Scientist: The target is an SRPBCC domain-containing protein from Priestia.

Target sequence: MLAAVEKKEDGYIATYNRSLNHSVEKAWDTITKKDKLQKWMSNLEVVDLRKGGTIKFNMNDGTGNSFDISILDFEEQSYLQYEWGEGWVQFELSPKDDGCLLVLKEYIPRL

Starting minibinder: EEEEEEEEDEEFLAHNLMEAFMRAQKLALLIRELLRLRRRRGGDDEEDDDEEIEELLREYQEVQEEGEGSFFFFF

Predicted starting complex, target first:
Amino acid sequence: MLAAVEKKEDGYIATYNRSLNHSVEKAWDTITKKDKLQKWMSNLEVVDLRKGGTIKFNMNDGTGNSFDISILDFEEQSYLQYEWGEGWVQFELSPKDDGCLLVLKEYIPRL
Amino acid sequence: EEEEEEEEDEEFLAHNLMEAFMRAQKLALLIRELLRLRRRRGGDDEEDDDEEIEELLREYQEVQEEGEGSFFFFF
Repeated sequence: MLAAVEKKEDGYIATYNRSLNHSVEKAWDTITKKDKLQKWMSNLEVVDLRKGGTIKFNMNDGTGNSFDISILDFEEQSYLQYEWGEGWVQFELSPKDDGCLLVLKEYIPRL
Repeated sequence: EEEEEEEEDEEFLAHNLMEAFMRAQKLALLIRELLRLRRRRGGDDEEDDDEEIEELLREYQEVQEEGEGSFFFFF
């Protein structure tokens, strides 16, 4: 299945799977390194890659305003979880055949 | 030539990551909007939310299986 939803006590986790034809190392770099991440997520810059670290969200609305997003959990070349809206989003990578499997998760609180 | 191939490879990877993220964000957005609308109507029954989310997921899966090149849904 490409997608799933898991019920949690206080919300839902939406999961989406995608096979990539690139190594974990290349995919990880594209998610975490400034020059590569900005090619597909121009609002984001990973400033401090660690648990409790910082991702900068640039408004890109002509004002130059930005705000910080906290990195909730992290393991090099394995997963990156950070605040997203009222919940969180997680990128998870694992080797698969000649490339890797990307598992995207987002927590949606019921609030 | 090697630099040109590396750039095309990186652009292909970035595009695939963007597409995957956009599709994952679409599902999450639909769930958030459903929950928001139910709060406005005063609905707070957890089981009703679960049923609507399950139906939303079925519809989402059908669209993804039929074709992901639909020009009217990008996020």

Colleague: However believable, these structures and binding effects are computed, not measured.

Scientist: Suppose the binder's first helix gets E10D, E19I and R23T. Would that be an upgrade?

Colleague: More of a wash, the predictions say. D10 trades salt bridges with target K36 and K39 for one with K26. I19 cannot pair with target R18, while T23 still meets target Y16. The starting design remains the parent.

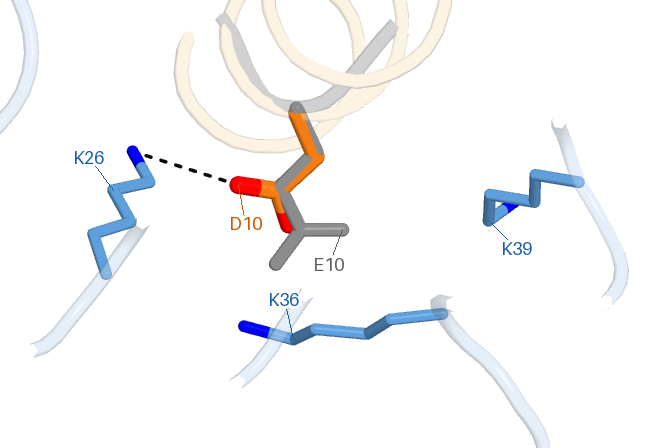
E10D beside target K26, K36 and K39, with the old side chain gray, the new one orange and target residues blue. Throughout, dashed lines are the polar contacts of just the one model drawn; a bond that most other predictions lack is treated as absent in the text.

Scientist: How is the favourability of binding affected by Q25R in the first helix, with D50L and Q61N in the second?

Colleague: It is predicted to be about the same, so the parent stays. R25 gains a salt bridge to target E106, but L50 loses one to target K7 and a hydrogen bond to Y12, perhaps cancelling out. N61 preserves the hydrogen bond to target A3's backbone.

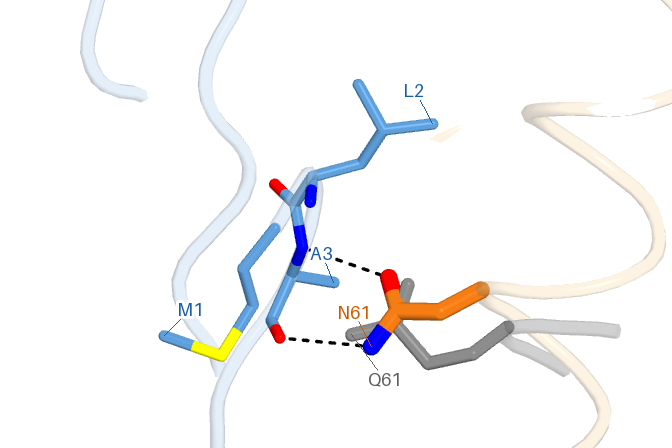
Q61N beside target M1, L2 and A3.

Scientist: What's the likely effect of N16Q, Y60F and, at the tail's tip, F75P?

Colleague: Likely a gain in predicted binding, making this candidate the parent. Q16 exchanges a hydrogen bond to target R18 for contact with L20, and F60 adds target Y16. Unlike the phenylalanine, P75 settles against target F57, F67 and W84. Its rigid ring may anchor the tail, though the substitutions share the credit.

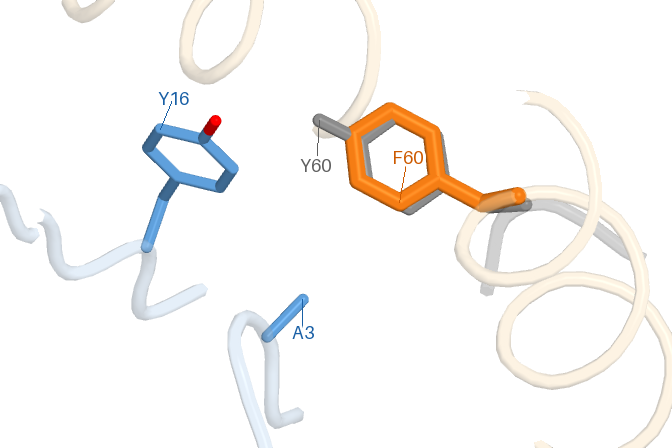
Y60F beside target A3 and Y16.

Scientist: Would tyrosines, R39Y, L57Y and Q64Y, be an upgrade?

Colleague: No, a large predicted downgrade. Y39 reaches target L111, Y57 adds hydrogen bonds to the backbone of target A3 and A4, and Y64, in the tail, finds no lasting partner. Binder A20, A24 and F60 lose contacts, suggesting that the bulk shifts the helices.

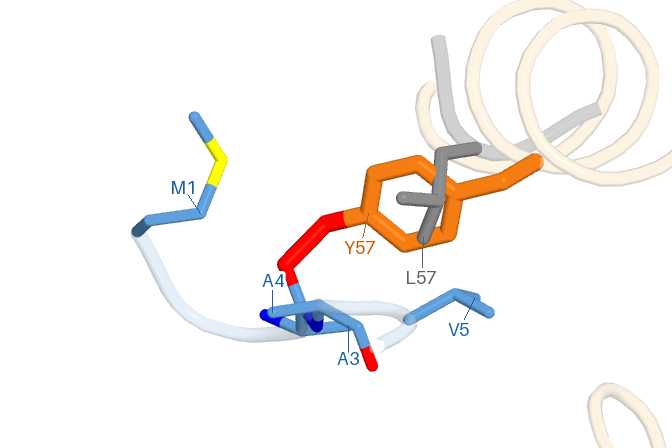
L57Y beside target M1, A3, A4 and V5.

Scientist: How does binding respond to E10Q, L27K and E46N?

Colleague: It drops sharply in the prediction. Q10 loses the salt bridge to target K36, and N46, in the second helix, those to target K7 and R110. K27 hydrogen-bonds to the target backbone, but brings charge beside nonpolar V5 and A14, possibly dislodging binder I53 and L57, which lose contacts.

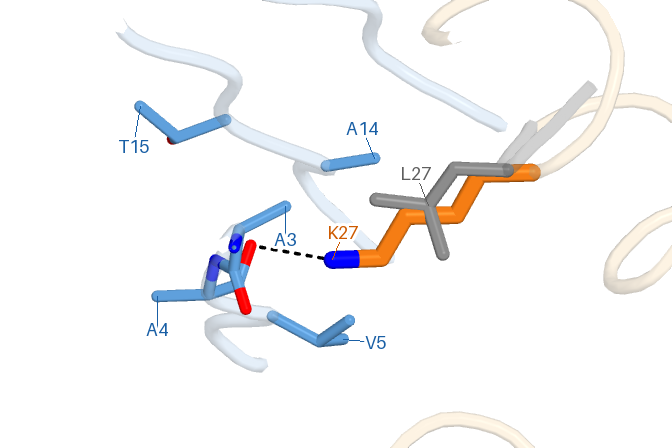
L27K beside target A3, A4, V5, A14 and T15.

Scientist: What should I expect from F12Y, L17S and A24F, all in the first helix?

Colleague: A large predicted loss, with no reliable placement of the binder and so no new contacts to read. Serine may leave a gap where L17 meets target T30, I31 and W40, or phenylalanine may crowd target Y16 and L104.

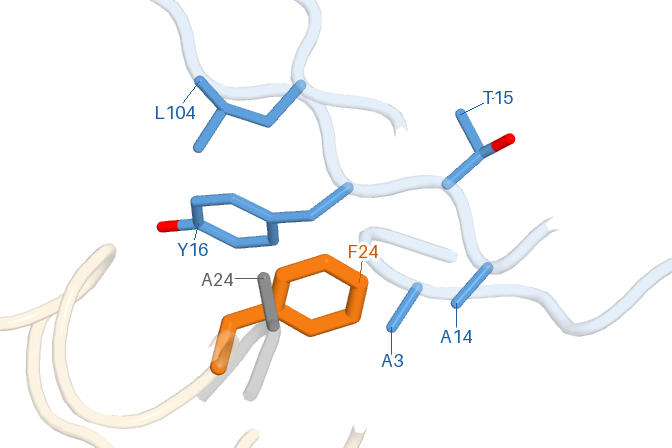
A24F beside target A3, A14, T15, Y16 and L104.

Scientist: Suppose we swap in D9G, A24L and F74I. An upgrade?

Colleague: No, a predicted wash, and the parent stays. L24 extends alanine's reach to target A14, K105 and E106. G9 loses the salt bridge to target K26, possibly offsetting that, while position 74 is marginal with either residue.

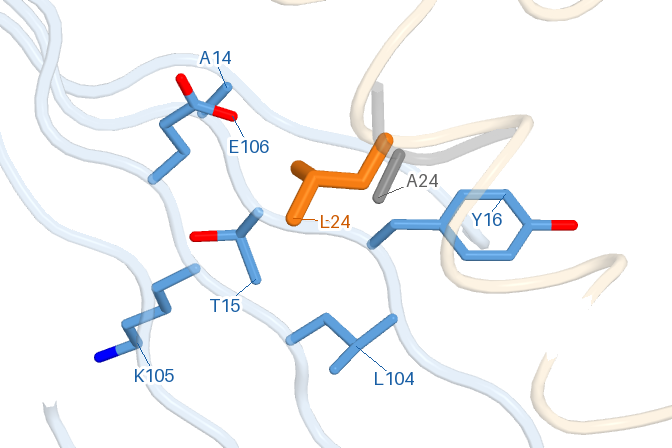
A24L beside target A14, T15, Y16, L104, K105 and E106.

Scientist: How is binding affected when A24L comes with L17I and D50W?

Colleague: Its predicted favourability goes up, and this becomes the parent. Branched I17 keeps leucine's partners and adds target L20, A27 and L102. L24 again spreads across the target's strands. W50 gives up polar bonds to lay its broad ring over target V5, E6, K7 and Y12. Fuller nonpolar packing plausibly explains the gain.

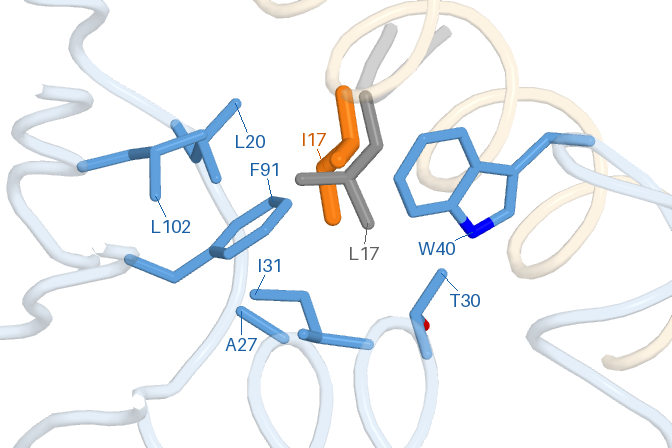
L17I beside target L20, A27, T30, I31, W40, F91 and L102.

Scientist: What's the likely effect of I31L, F74V and P75E?

Colleague: Likely a loss, going by the models. L31 touches target V5 and I108 just as isoleucine does. The clearer change is that V74 and E75 both lack steady contact, and glutamate's charge seems ill suited to proline's aromatic patch.

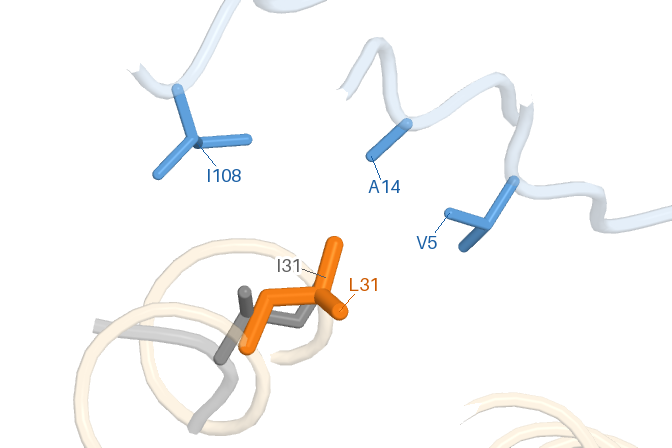
I31L beside target V5, A14 and I108.

Scientist: Would L13Y, Q16H and P75D improve things?

Colleague: No, they are a predicted downgrade. Y13 adds target A27, and H16 trades target L20 for a hydrogen bond to R18. But D75 leaves the aromatic patch, and binder D9 loses its salt bridge to target K26.

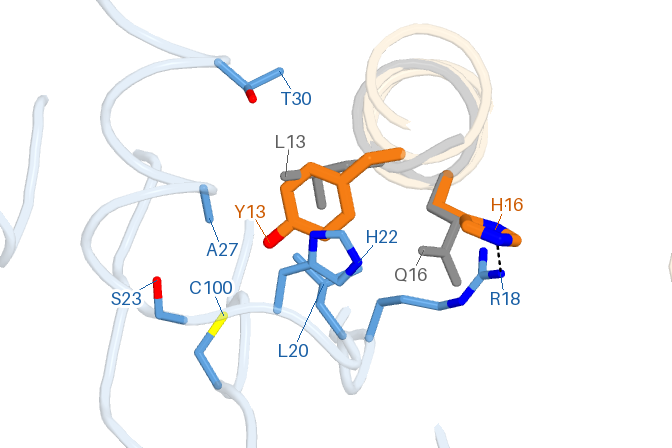
L13Y and Q16H beside target R18, L20, H22, S23, A27, T30 and C100.

Scientist: How does favourability change with F21Y, I31V and P75I?

Colleague: It goes down, by prediction. Y21 brings a hydroxyl among target W40, M41 and F91 and loses W84, as does binder Q25. Shorter V31 misses target V5. Even nonpolar I75 finds no stable contact, hinting that proline's shape matters.

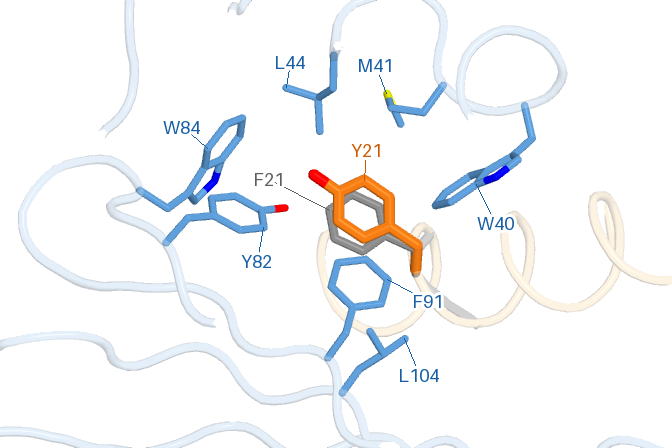
F21Y beside target W40, M41, L44, Y82, W84, F91 and L104.

Scientist: What do you expect from D49F, L57F and Q61E in the second helix?

Colleague: A predicted loss. F49 gains packing against target Y12, and F57 keeps leucine's partners. However, E61 loses the hydrogen bond to target A3, perhaps because a carboxylate, unlike an amide, cannot donate one.

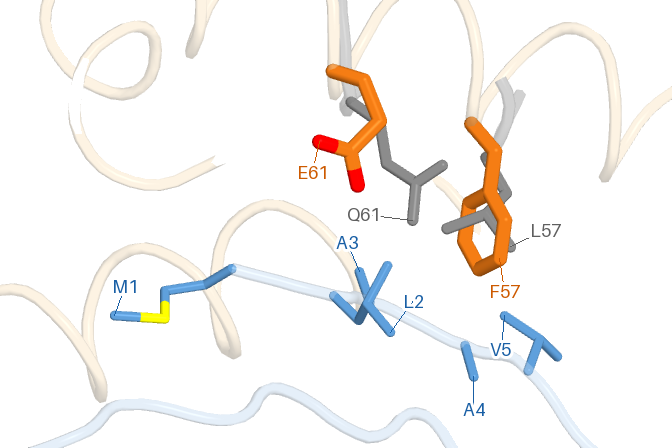
L57F and Q61E beside target M1, L2, A3, A4 and V5.

Scientist: Suppose we combine Q25R, D49E and Q61N. Is that an upgrade?

Colleague: Yes, a predicted upgrade, and the new parent. R25 replaces hydrogen bonds with a salt bridge to target E106 while still resting against W84. E49, longer than aspartate, forms a salt bridge to target R110 and a hydrogen bond to Y12. N61 keeps its backbone bond and adds target L2. Q25R and Q61N make no difference alongside D50L earlier, so E49 or the changed parent may matter.

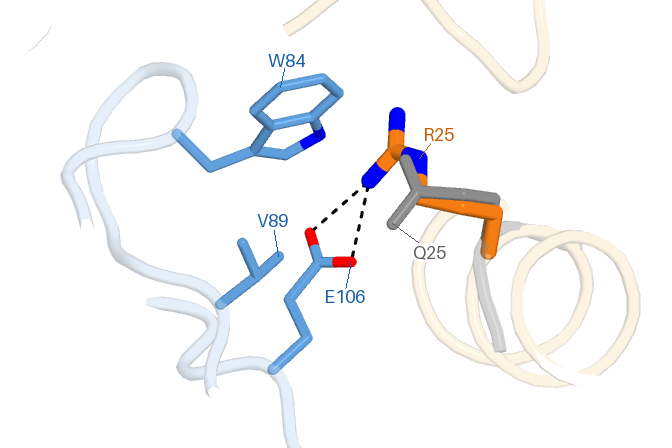
Q25R beside target W84, V89 and E106.

Scientist: How is binding affected by E46A, L57I and P75Q?

Colleague: It is predicted to weaken. A46 forfeits the salt bridge to target R110, I57 retains target V5 but not A3 or A4, and Q75 leaves the aromatic patch. Any of these could contribute.

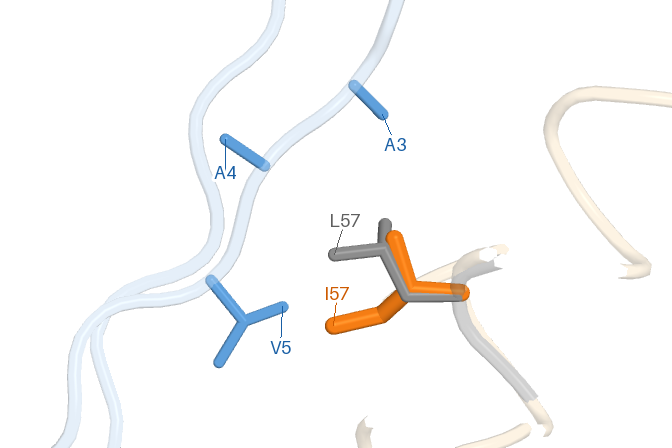
L57I beside target A3, A4 and V5.

Scientist: What's the likely result of L27R, I53V and N61D?

Colleague: A large predicted loss. V53 keeps target V5 and Y12, but R27 moves from target A14 to A3, and D61 disengages. Binder L57 and F60 both lose A3, so the second helix may be lifting away.

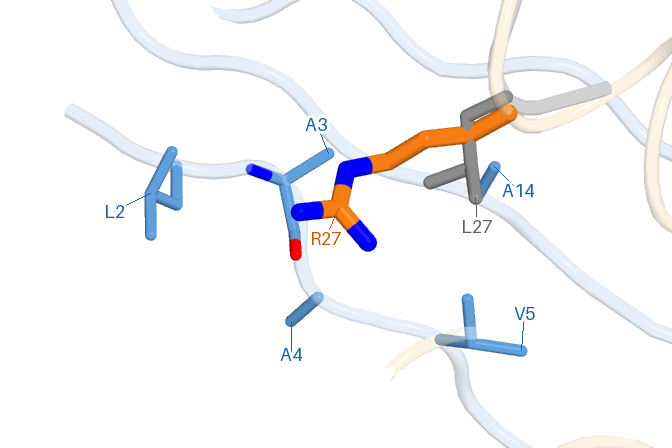
L27R beside target L2, A3, A4, V5 and A14.

Scientist: Would D9G, Q16L and M18Q be a step up?

Colleague: No, about even in the predictions, so the parent stands. G9 hydrogen-bonds to target H22 through its backbone, L16 keeps target L20, and Q18 stays against target W40, adding a backbone hydrogen bond. The same partners remain engaged.

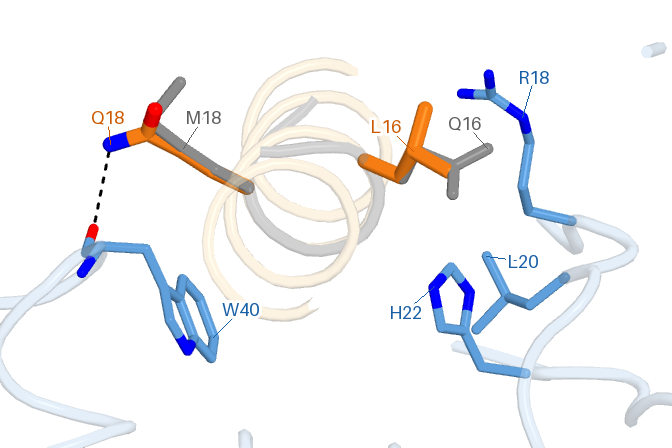
Q16L and M18Q beside target R18, L20, H22 and W40.

Scientist: How does favourability respond to L27Q, E46S and N61D?

Colleague: It falls steeply in the models. S46 loses target R110, and D61 loses its bond to target A3. Even uncharged Q27 abandons target A14, and binder L57 again loses A3 and A4, suggesting that charge alone isn't the trouble at 27.

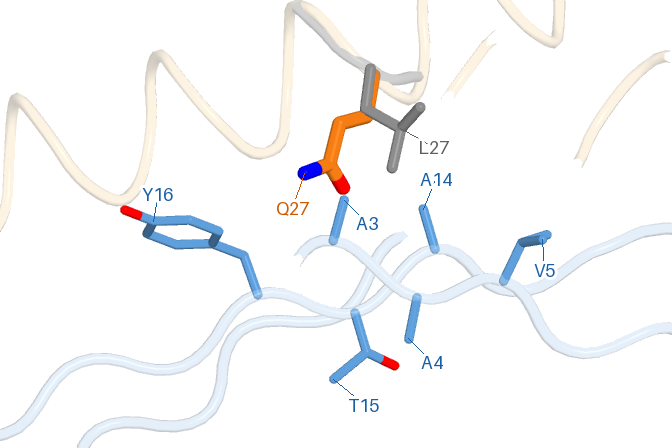
L27Q beside target A3, A4, V5, A14, T15 and Y16.

Scientist: What's the likely effect of E10D, Q16L and F74Q?

Colleague: No real predicted change, so the parent is retained. D10 pairs with target K26 as well as K36, while L16 and Q74 keep target L20 and F57, respectively. These positions seem tolerant.

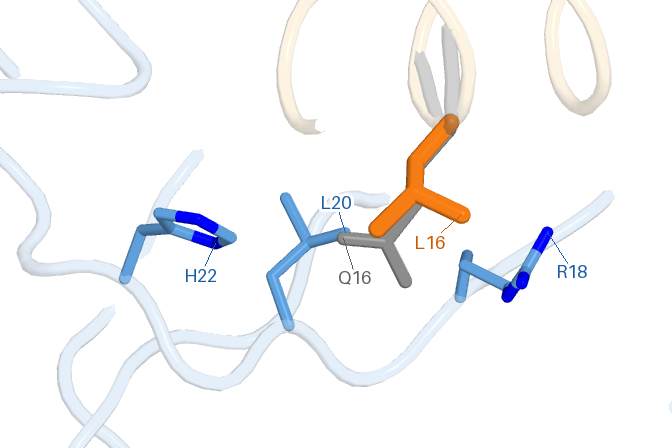
Q16L beside target R18, L20 and H22.

Scientist: Suppose we try E10Q, L13N and L27M. An upgrade?

Colleague: No, a predicted downgrade. Q10 loses its salt bridge to target K36, and M27 only grazes target V5 and A14. N13 hydrogen-bonds to target K26's backbone and T30, apparently too little to compensate, and gives up packing against L20.

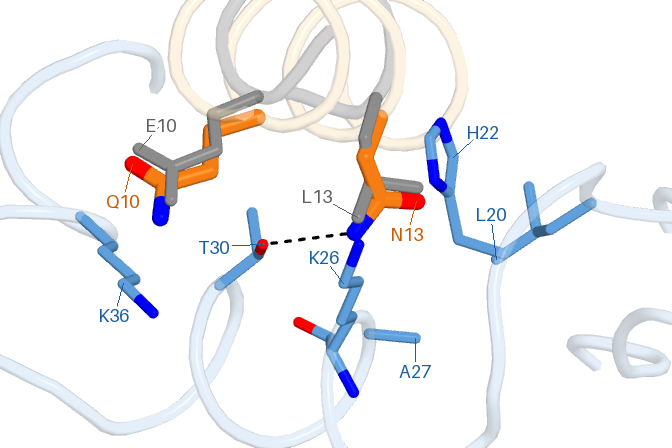
L13N and E10Q beside target L20, H22, K26, A27, T30 and K36.

Scientist: Which design comes out best overall?

Colleague: The current parent, predicted to bind far better than the start, with a confidently modelled interface. It carries N16Q, L17I, A24L, Q25R, D49E, D50W, Y60F, Q61N and F75P.

Final sequence: EEEEEEEEDEEFLAHQIMEAFMRLRKLALLIRELLRLRRRRGGDDEEDEWEEIEELLREFNEVQEEGEGSFFFFP

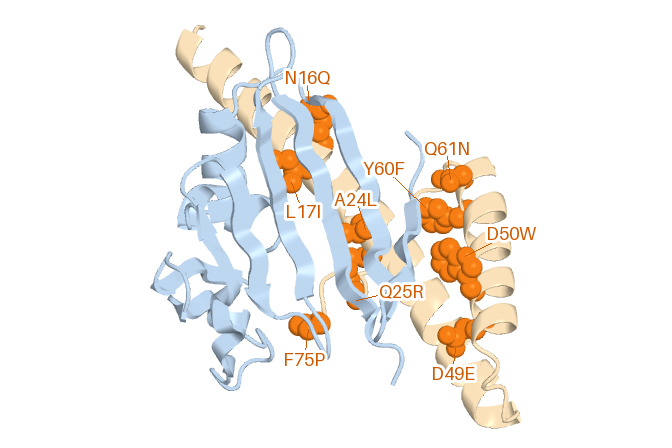
The final complex, with the target pale blue, the binder pale orange and side chains differing from the start as orange spheres.

Scientist: So what does this target want from a binder?

Colleague: The predictions favor a nonpolar face on the first helix: leucine at 13 against target L20, isoleucine at 17 and phenylalanine at 21 around target W40, and leucines at 24 and 27 with isoleucine at 31 over the target's strands. On the second helix, they favor tryptophan at 50 by target Y12, leucine at 57 along target A3 to V5, and an amide at 61 for A3's backbone. Proline at 75 suits the aromatic patch.

Around this core, they favor complementary charges: an acid at 10 for the target's lysines, arginine at 25 for target E106, and glutamates at 46 and 49 for target R110. Positions 16, 18 and 74 look more forgiving.

Since substitutions come in groups, individual blame is uncertain. Still, the predictions argue against polar residues at 17 or 27, aromatics at 57, acids at 61, removing the charge at 10 or 46, and replacing the terminal proline.